Substitutions in a minibinder against EpsJ

The target is the putative glycosyltransferase EpsJ from Flavobacterium.

Target sequence: MLRYTVVIPLFNKEKYIAKTISSLAFQSKKPYEIILVDDASTDASLEVAQNSFLMYSEAFCTTKIEIIALTKNSGPGNARNIGLEKATGDLISFLDGDDYYEKEFIDKAVKYMYHEQLNFLVVGIKLNPSGVELPQIKKIKQHLTPINNELFGLHHPLFAVSSPYFFMGRGSNVIVARKCIGWHRYEVGSLLNEGVDFWYRVLKSVVESKSTSIGLLTGSYIRVTEVPGSLSRKKYAHWKELNIPPTVRRYEKSDNPFDLQLVGMLSLRWFGHAMKNLEDINHKIIFTYHHKKIWKKALLYKLKRHFVKNKV

Starting binder sequence: MDFEKKLFSDEFLDKLLFKFFLLFLNNYPNFKSEEEFLLFMEDELDEYFDKYEKRFEDEEAKERL

In silico complex, binder last:
């Protein structure tokens, strides 16, 4: 049976981490290994996490638990990379310290990945409190091959994940055979969309190996918390505070149509983030004009996707 | 006239960017999340493109008559 490793990056989530850990304790199938990496929290996060593991010690009696307390905050990408280096299971996932699993999730994920020989699994999520469920299945149905009522294979996985209606790498929603990660690591220092960047690179490697075994599990088994004051909710006084997302920068000169579609989607997402969180209308205007080439390119690829019916 | 060539023109993309900016300004306060906003904007762009494609096809049909 496949051994499931959970890596938990932790930074200033004292109000949430207890529920994250309890959701693992109450799994119908316990994880093989939990690696929690505290990124130098300044609140009670580490203490709450330690107390939660002690509270549920009987539930975790067959689980290997490692807690790593860093002395310097270096961002969630670094914390995830440290946990990845320590991981020993067959499957790996990254569970943010404010997200949580539904009770049957690990059991279903392990069974489905084993029986269907999946190396890469994207999982449906539900955002709290907005209630948004992702991906929007009806909008991506052309990329899906039903396996059962909640599990699908992906036809053209790189084309599917570049769709704005698909969702990968936000809110703890990818499980992968650990061997498939290889040398890929999170970009350290990136604050937004670092997960999408990492998982797209891993996915490209899985596809290129021509042993493509990629699935989508619906049912919203992962709950993603929308935390006030998080990096995704940061307000900006100046337009220069908004850095170009890593995927947009990495693939800006690519001629690969899948890279370009993903860049276009993330550029529009970045635009929305900036418009919501820049406080001054003049900075919104300057930001828009300063990056005019990025926006026009994003719209161009949106047009191409919309009007070209025979995309692979 | 080549429909794709017209759609990819810098003039059309400038108009589209302006429409995209106005759609944001008029609608962004109504969204619970960035994801909801993104999906709204994607749907609005799809609808706009469908209407534009239909008008272009109608104009091509008139030229043939």
């Amino acid at each position: 049976m496949l051994r499931y490793t959970v890596v938990i990056p932790l930074f200033n989530k004292e109000k949430y981490i207890a529920k994250t850990i309890s959701s693992l304790a109450f799994q119908s199938k316990k994880p093989y290994e939990i690696i929690l990496v505290d990124d130098a929290s300044t609140d009670a996060s580490l203490e709450v996490a330690q107390n939660s593991f002690l509270m549920y010690s009987e539930a975790f009696c067959t689980t290997k638990i490692e807690i790593i307390a860093l002395t310097k905050n270096s961002g969630p990408g670094n914390a995830r990379n440290i946990g990845l280096e320590k991981a020993t299971g067959d499957l790996i996932s990254f569970l943010d310290g404010d997200d949580y699993y539904e009770k049957e999730f690990i059991d279903k994920a392990v069974k489905y990945m084993y029986h269907e020989q999946l190396n890469f699994l994207v999982v449906g999520i539900k955002l709290n409190p907005s209630g948004v469920e992702l991906p929007q299945i009806k909008k991506i149905k052309q990329h899906l091959t039903p396996i059962n009522n909640e599990l699908f294979g992906l036809h053209h996985p790189l084309f599917a994940v570049s769709s704005p209606y698909f969702f990968m790498g936000r809110g703890s929603n990818v499980i992968v055979a650990r061997k498939c990660i290889g040398w890929h690591r999170y970009e350290v220092g990136s604050l937004l969309n670092e997960g999408v960047d990492f998982w797209y690179r891993v996915l490209k490697s899985v596809v290129e190996s021509k042993s493509t075994s990629i699935g989508l599990l619906t049912g919203s088994y992962i709950r993603v918390t929308e935390v006030p004051g998080s990096l995704s909710r940061k307000k900006y006084a100046h337009w220069k505070e908004l850095n170009i997302p890593p995927t947009v920068r990495r693939y800006e000169k690519s001629d690969n149509p899948f890279d370009l579609q993903l860049v276009g989607m993330l550029s529009l997402r970045w635009f929305g983030h900036a418009m919501k969180n820049l406080e001054d209308i003049n900075h919104k205007i300057i930001f828009t004009y300063h990056h005019k080439k990025i926006w026009k390119k994003a719209l161009l690829y949106k047009l191409k996707r919309h009007f070209v019916k025979n995309k692979v | 006239m080549d429909f794709e060539k017209k759609l990819f023109s810098d003039e059309f993309l400038d108009k589209l960017l302006f429409k995209f900016f106005l759609l944001f300004l008029n609608n962004y306060p109504n969204f619970k999340s960035e994801e909801e906003f993104l999906l709204f904007m994607e749907d609005e762009l799809d609808e706009y493109f469908d209407k534009y494609e239909k008008r272009f096809e109608d104009e091509e049909a008139k030229e043939r008559l």

All structures and effects on binding described here are inferred by computation, and none has been measured.

Step 1 makes the substitution L13R in the starting binder, the first parent sequence, and predicted binding is reduced. L13, in the binder's second helix, rests against target K296 and L300. The arginine variant cannot be placed reliably, so its contacts are unknown. A likely cause is the loss of a compact nonpolar side chain, perhaps compounded by a positive charge near K296. L13 stays.

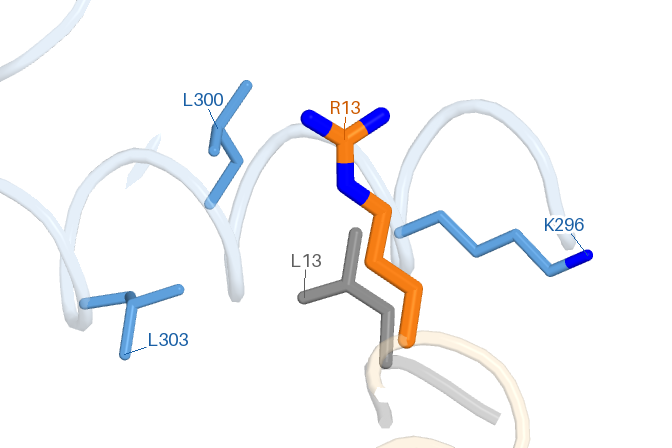
L13R beside target K296, L300 and L303, with the old side chain in gray, the new one in orange and target residues in blue. Here and below, any dashes link polar atoms that lie close in one sampled model; the discussion ignores those that don't recur across predictions.

Step 2, E53I, leaves predicted binding essentially unchanged. Both glutamate and isoleucine at this third-helix position lie against target F307. Binder E4 and F8 also pick up contacts with F307, and binder L17 with target T288, but these bring no clear benefit. The substitution is not kept.

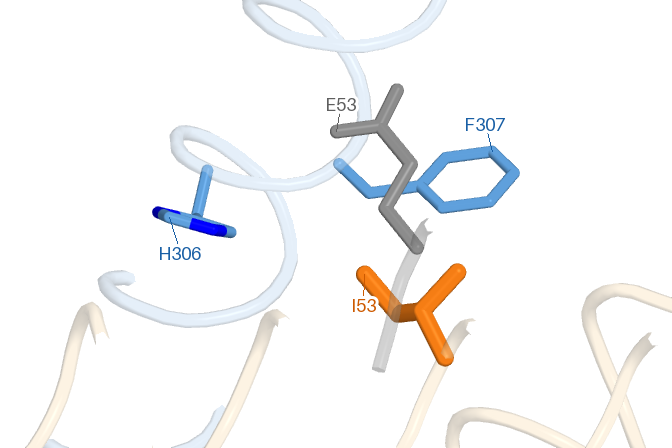
E53I with target H306 and F307.

In step 3, F21Y is predicted to destabilize the complex. Binder F21, in the second helix, sits among target F271, I285 and T288, and the tyrosine variant has no dependable bound model. Tyrosine adds only a hydroxyl, which suggests that this largely nonpolar site lacks either room or a hydrogen-bond partner for it. The parent sequence keeps F21.

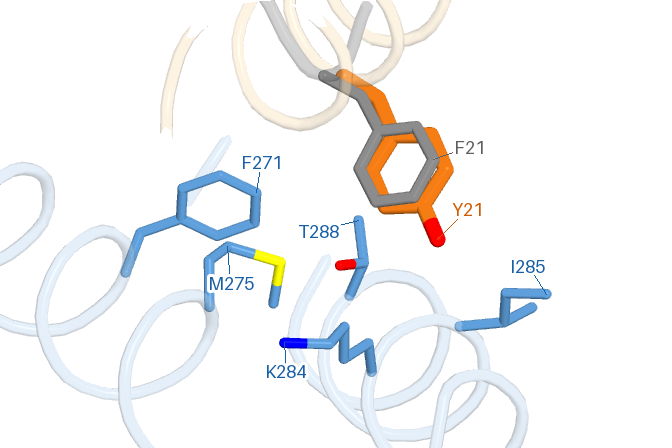
F21Y among target F271, M275, K284, I285 and T288.

Step 4 introduces D46S, with about the same predicted binding. From the third helix, D46 hydrogen-bonds to target Y165 and H306, leans on H306 and forms a salt bridge with K302. Serine retains only the hydrogen bond to H306. The other interactions may be worth little overall, as is common when polar groups must give up water to pair. D46 is retained.

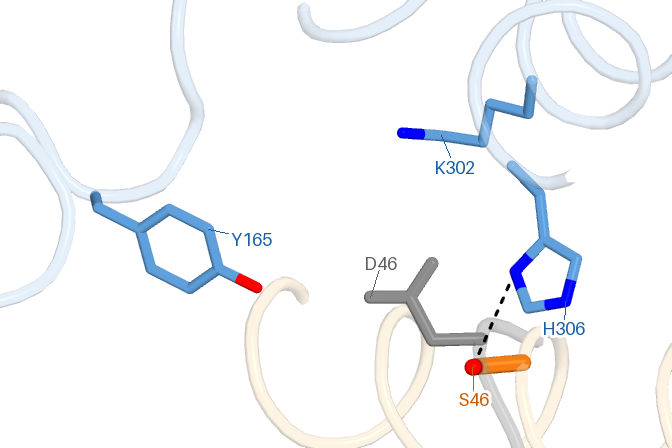
D46S near target Y165, K302 and H306.

Step 5 tries L13Y, and predicted binding falls. Leucine's contacts with target K296 and L300 give way to an uncertain binding arrangement. Since a neutral aromatic residue and a charged one both do worse here, charge alone is an unlikely explanation. The site seems to prefer leucine's size and aliphatic shape, and L13 remains.

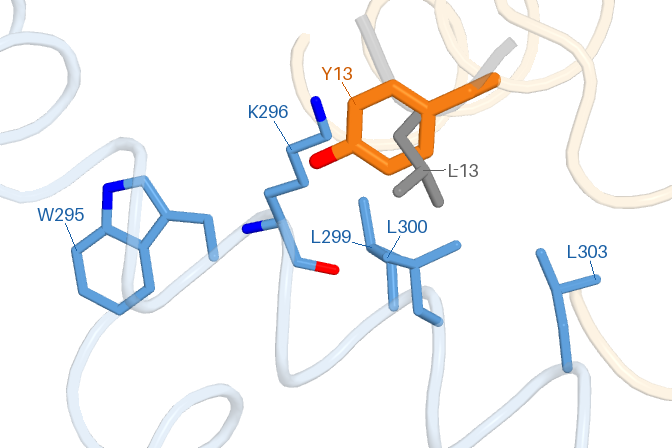
L13Y with target W295, K296, L299, L300 and L303.

With L17I in step 6, predicted binding is unchanged. Binder L17, in the second helix, touches target K292, W295 and L299. Isoleucine keeps the first two and trades L299 for K296, while binder F21 gains target M275. The patch appears to accept either branching pattern. The parent sequence stays as it is.

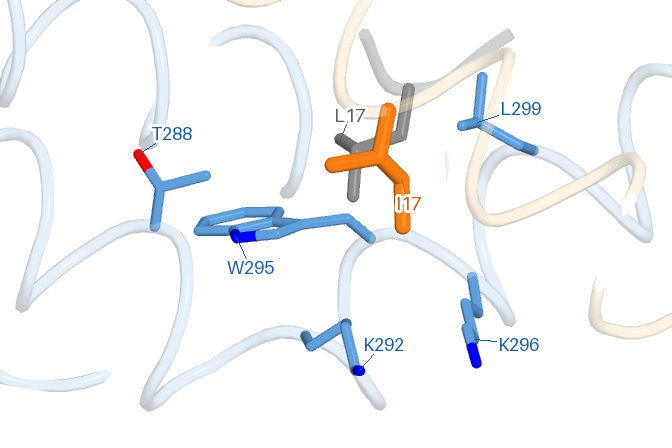
L17I beside target T288, K292, W295, K296 and L299.

Step 7, L45W, has no clear effect on predicted binding. Leucine at this third-helix position contacts target L299 and K302, and tryptophan additionally reaches L268. Binder F21 gains target M275, but target K302 loses its salt bridge to binder D46 and its contact with binder F49. The gains and losses may cancel, and tryptophan is not carried forward.

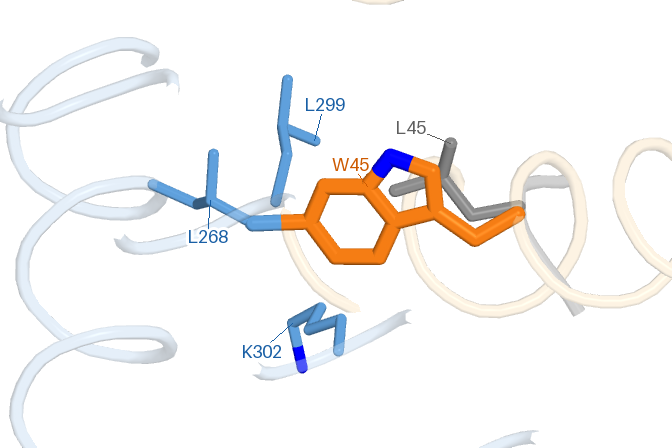
L45W with target L268, L299 and K302.

Step 8 makes E35K, which is predicted to destabilize the complex. E35, early in the third helix, lies against target L134 and forms a salt bridge with target R170. No trustworthy placement emerges for the lysine variant. Reversing the charge plausibly turns attraction to R170 into repulsion. E35 stays.

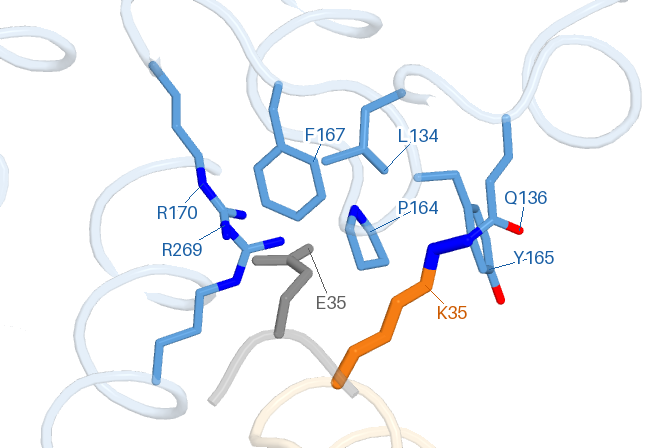
E35K with nearby target residues including L134, R170 and R269.

In step 9 the substitution is D2L, and predicted binding is greatly improved. Neither aspartate nor leucine at this first-helix position keeps a lasting contact with the target. New contacts appear elsewhere: binder F21 meets target M275, binder L25 meets target K284, and binder S33 hydrogen-bonds to target E226. An indirect effect on the binder's fold or seating is possible, but the contacts do not show how position 2 causes it. The D2L variant becomes the parent sequence.

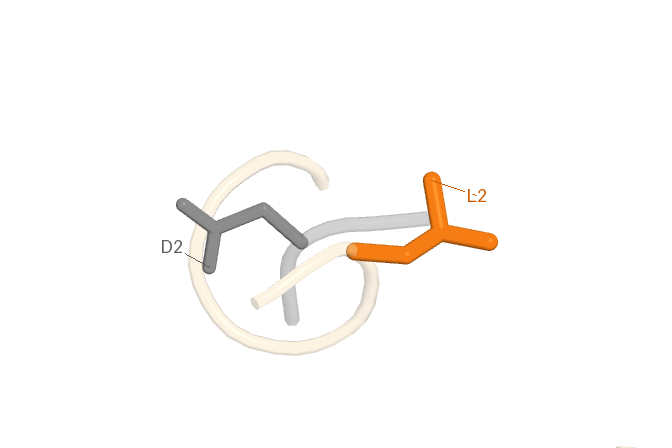
D2L on the binder, with no target residue near enough to be drawn.

Step 10 adds L39T, and predicted binding is sharply reduced. In the parent sequence, L39 of the third helix nestles against target L134 and Y165, whereas the threonine variant has no reliable bound geometry. Threonine is shorter, more polar and less favorable in a helix, so it probably covers this hydrophobic patch poorly. L39 is kept.

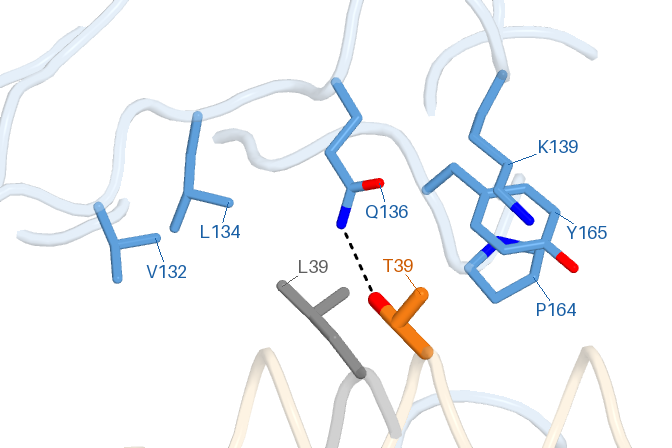
L39T with target V132, L134, Q136, K139, P164 and Y165.

D43W, in step 11, is predicted to destabilize the complex strongly. One helical turn beyond L39, binder D43 forms a salt bridge with target K139 and hydrogen bonds with target Y165, one involving backbone. The tryptophan variant's contacts cannot be assigned with confidence. Loss of the carboxylate, the bulk of the ring, or both could account for the result. D43 remains.

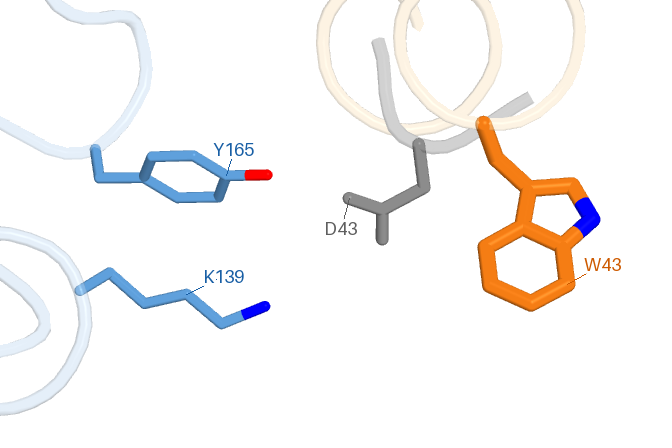
D43W beside target K139 and Y165.

Step 12 tries F24S, and predicted binding is improved. F24, in the second helix, contacts target F271, G272 and M275. Serine touches only M275, while binder Y28 gains a backbone hydrogen bond with target K276. Removing the ring may let the end of this helix settle more favorably, even though some nonpolar contact is lost. F24S joins D2L in the parent sequence.

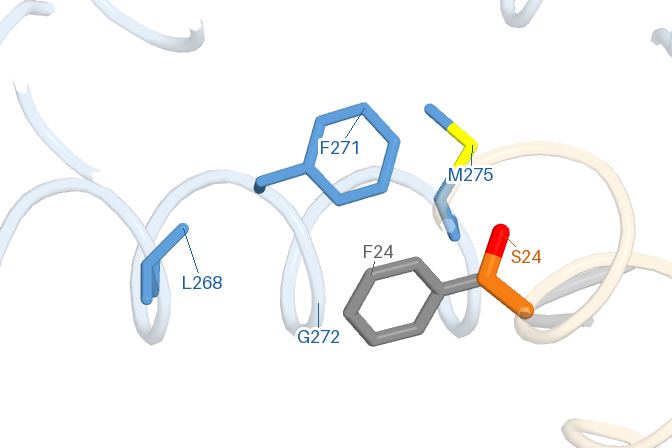
F24S near target L268, F271, G272 and M275.

After F8R in step 13, predicted binding is about level with that of the parent sequence. F8, in the first helix, covers target L300, L303 and K304, whereas arginine finds no persistent partner. Elsewhere, binder D46 gains a hydrogen bond to target H306. The ring's contacts seem to be either dispensable or compensated. The substitution is not adopted.

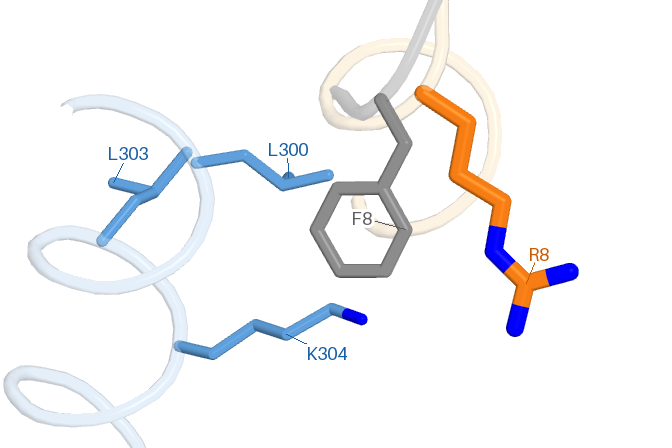
F8R with target L300, L303 and K304.

Step 14 is E42Q, and predicted binding is unchanged. Both side chains extend from the third helix to target P164 and Y165, and the salt bridge with target K302 becomes a hydrogen bond. A neutral polar group of similar length apparently suffices here. E42 stays.

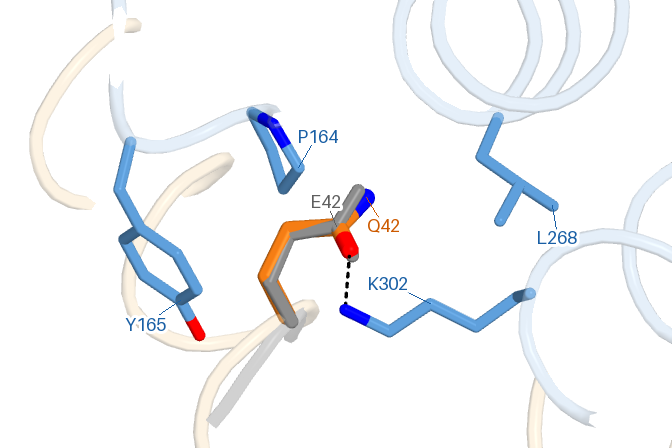
E42Q among target P164, Y165, L268 and K302.

Step 15, F20M, is predicted neither to stabilize nor to destabilize the complex appreciably. Methionine preserves this second-helix position's contacts with target L268, F271 and L299, suggesting that nonpolar bulk matters more than aromaticity. Binder F12 and L16 gain target L303, and binder D46 hydrogen-bonds to target H306. Meanwhile, binder L17 and L45 lose target L299, and binder L25 loses target I281. F20 is retained.

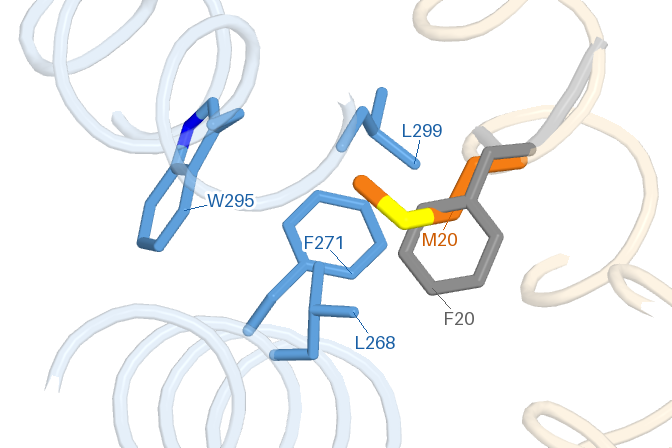
F20M with target L268, F271, W295 and L299.

The best design overall is D2L/F24S, with a confidently modelled interface and predicted binding greatly improved over the start.

Final binder sequence: MLFEKKLFSDEFLDKLLFKFFLLSLNNYPNFKSEEEFLLFMEDELDEYFDKYEKRFEDEEAKERL

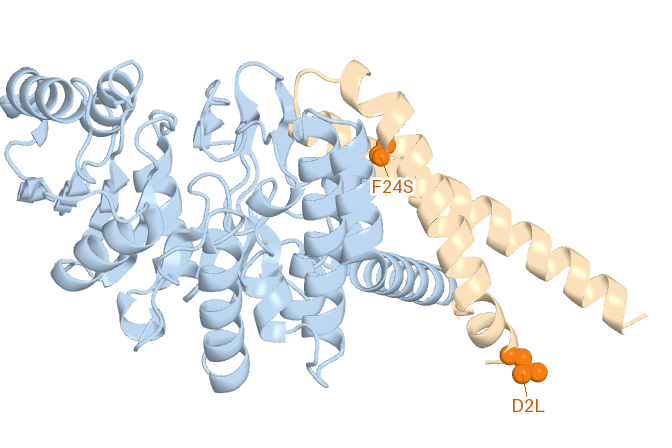
The whole final complex, with the target in pale blue, the binder in pale orange and the side chains changed by D2L/F24S as orange spheres.

The predictions favor a binder that lays a nonpolar helical face, formed by L13, L17, F20 and F21, along the target's helical surface around F271, I285, W295, L299 and L300. Leucine is preferred to arginine or tyrosine at binder position 13, and phenylalanine to tyrosine at 21, while 17 tolerates isoleucine and 20 methionine. At position 24, small serine is favored over phenylalanine. Leucine is strongly favored over aspartate at position 2, although it has no steady partner on the target.

On the binder's third helix, the predictions favor L39 against target L134 and Y165, flanked by two acids: E35 paired with target R170 and R269, and D43 with target K139 and Y165. They argue against a positive charge at 35, a short polar residue at 39 and a bulky aromatic at 43. Binder positions 8, 42, 45, 46 and 53 each tolerate the one alternative tried, and extra contacts alone do not reliably improve predicted binding.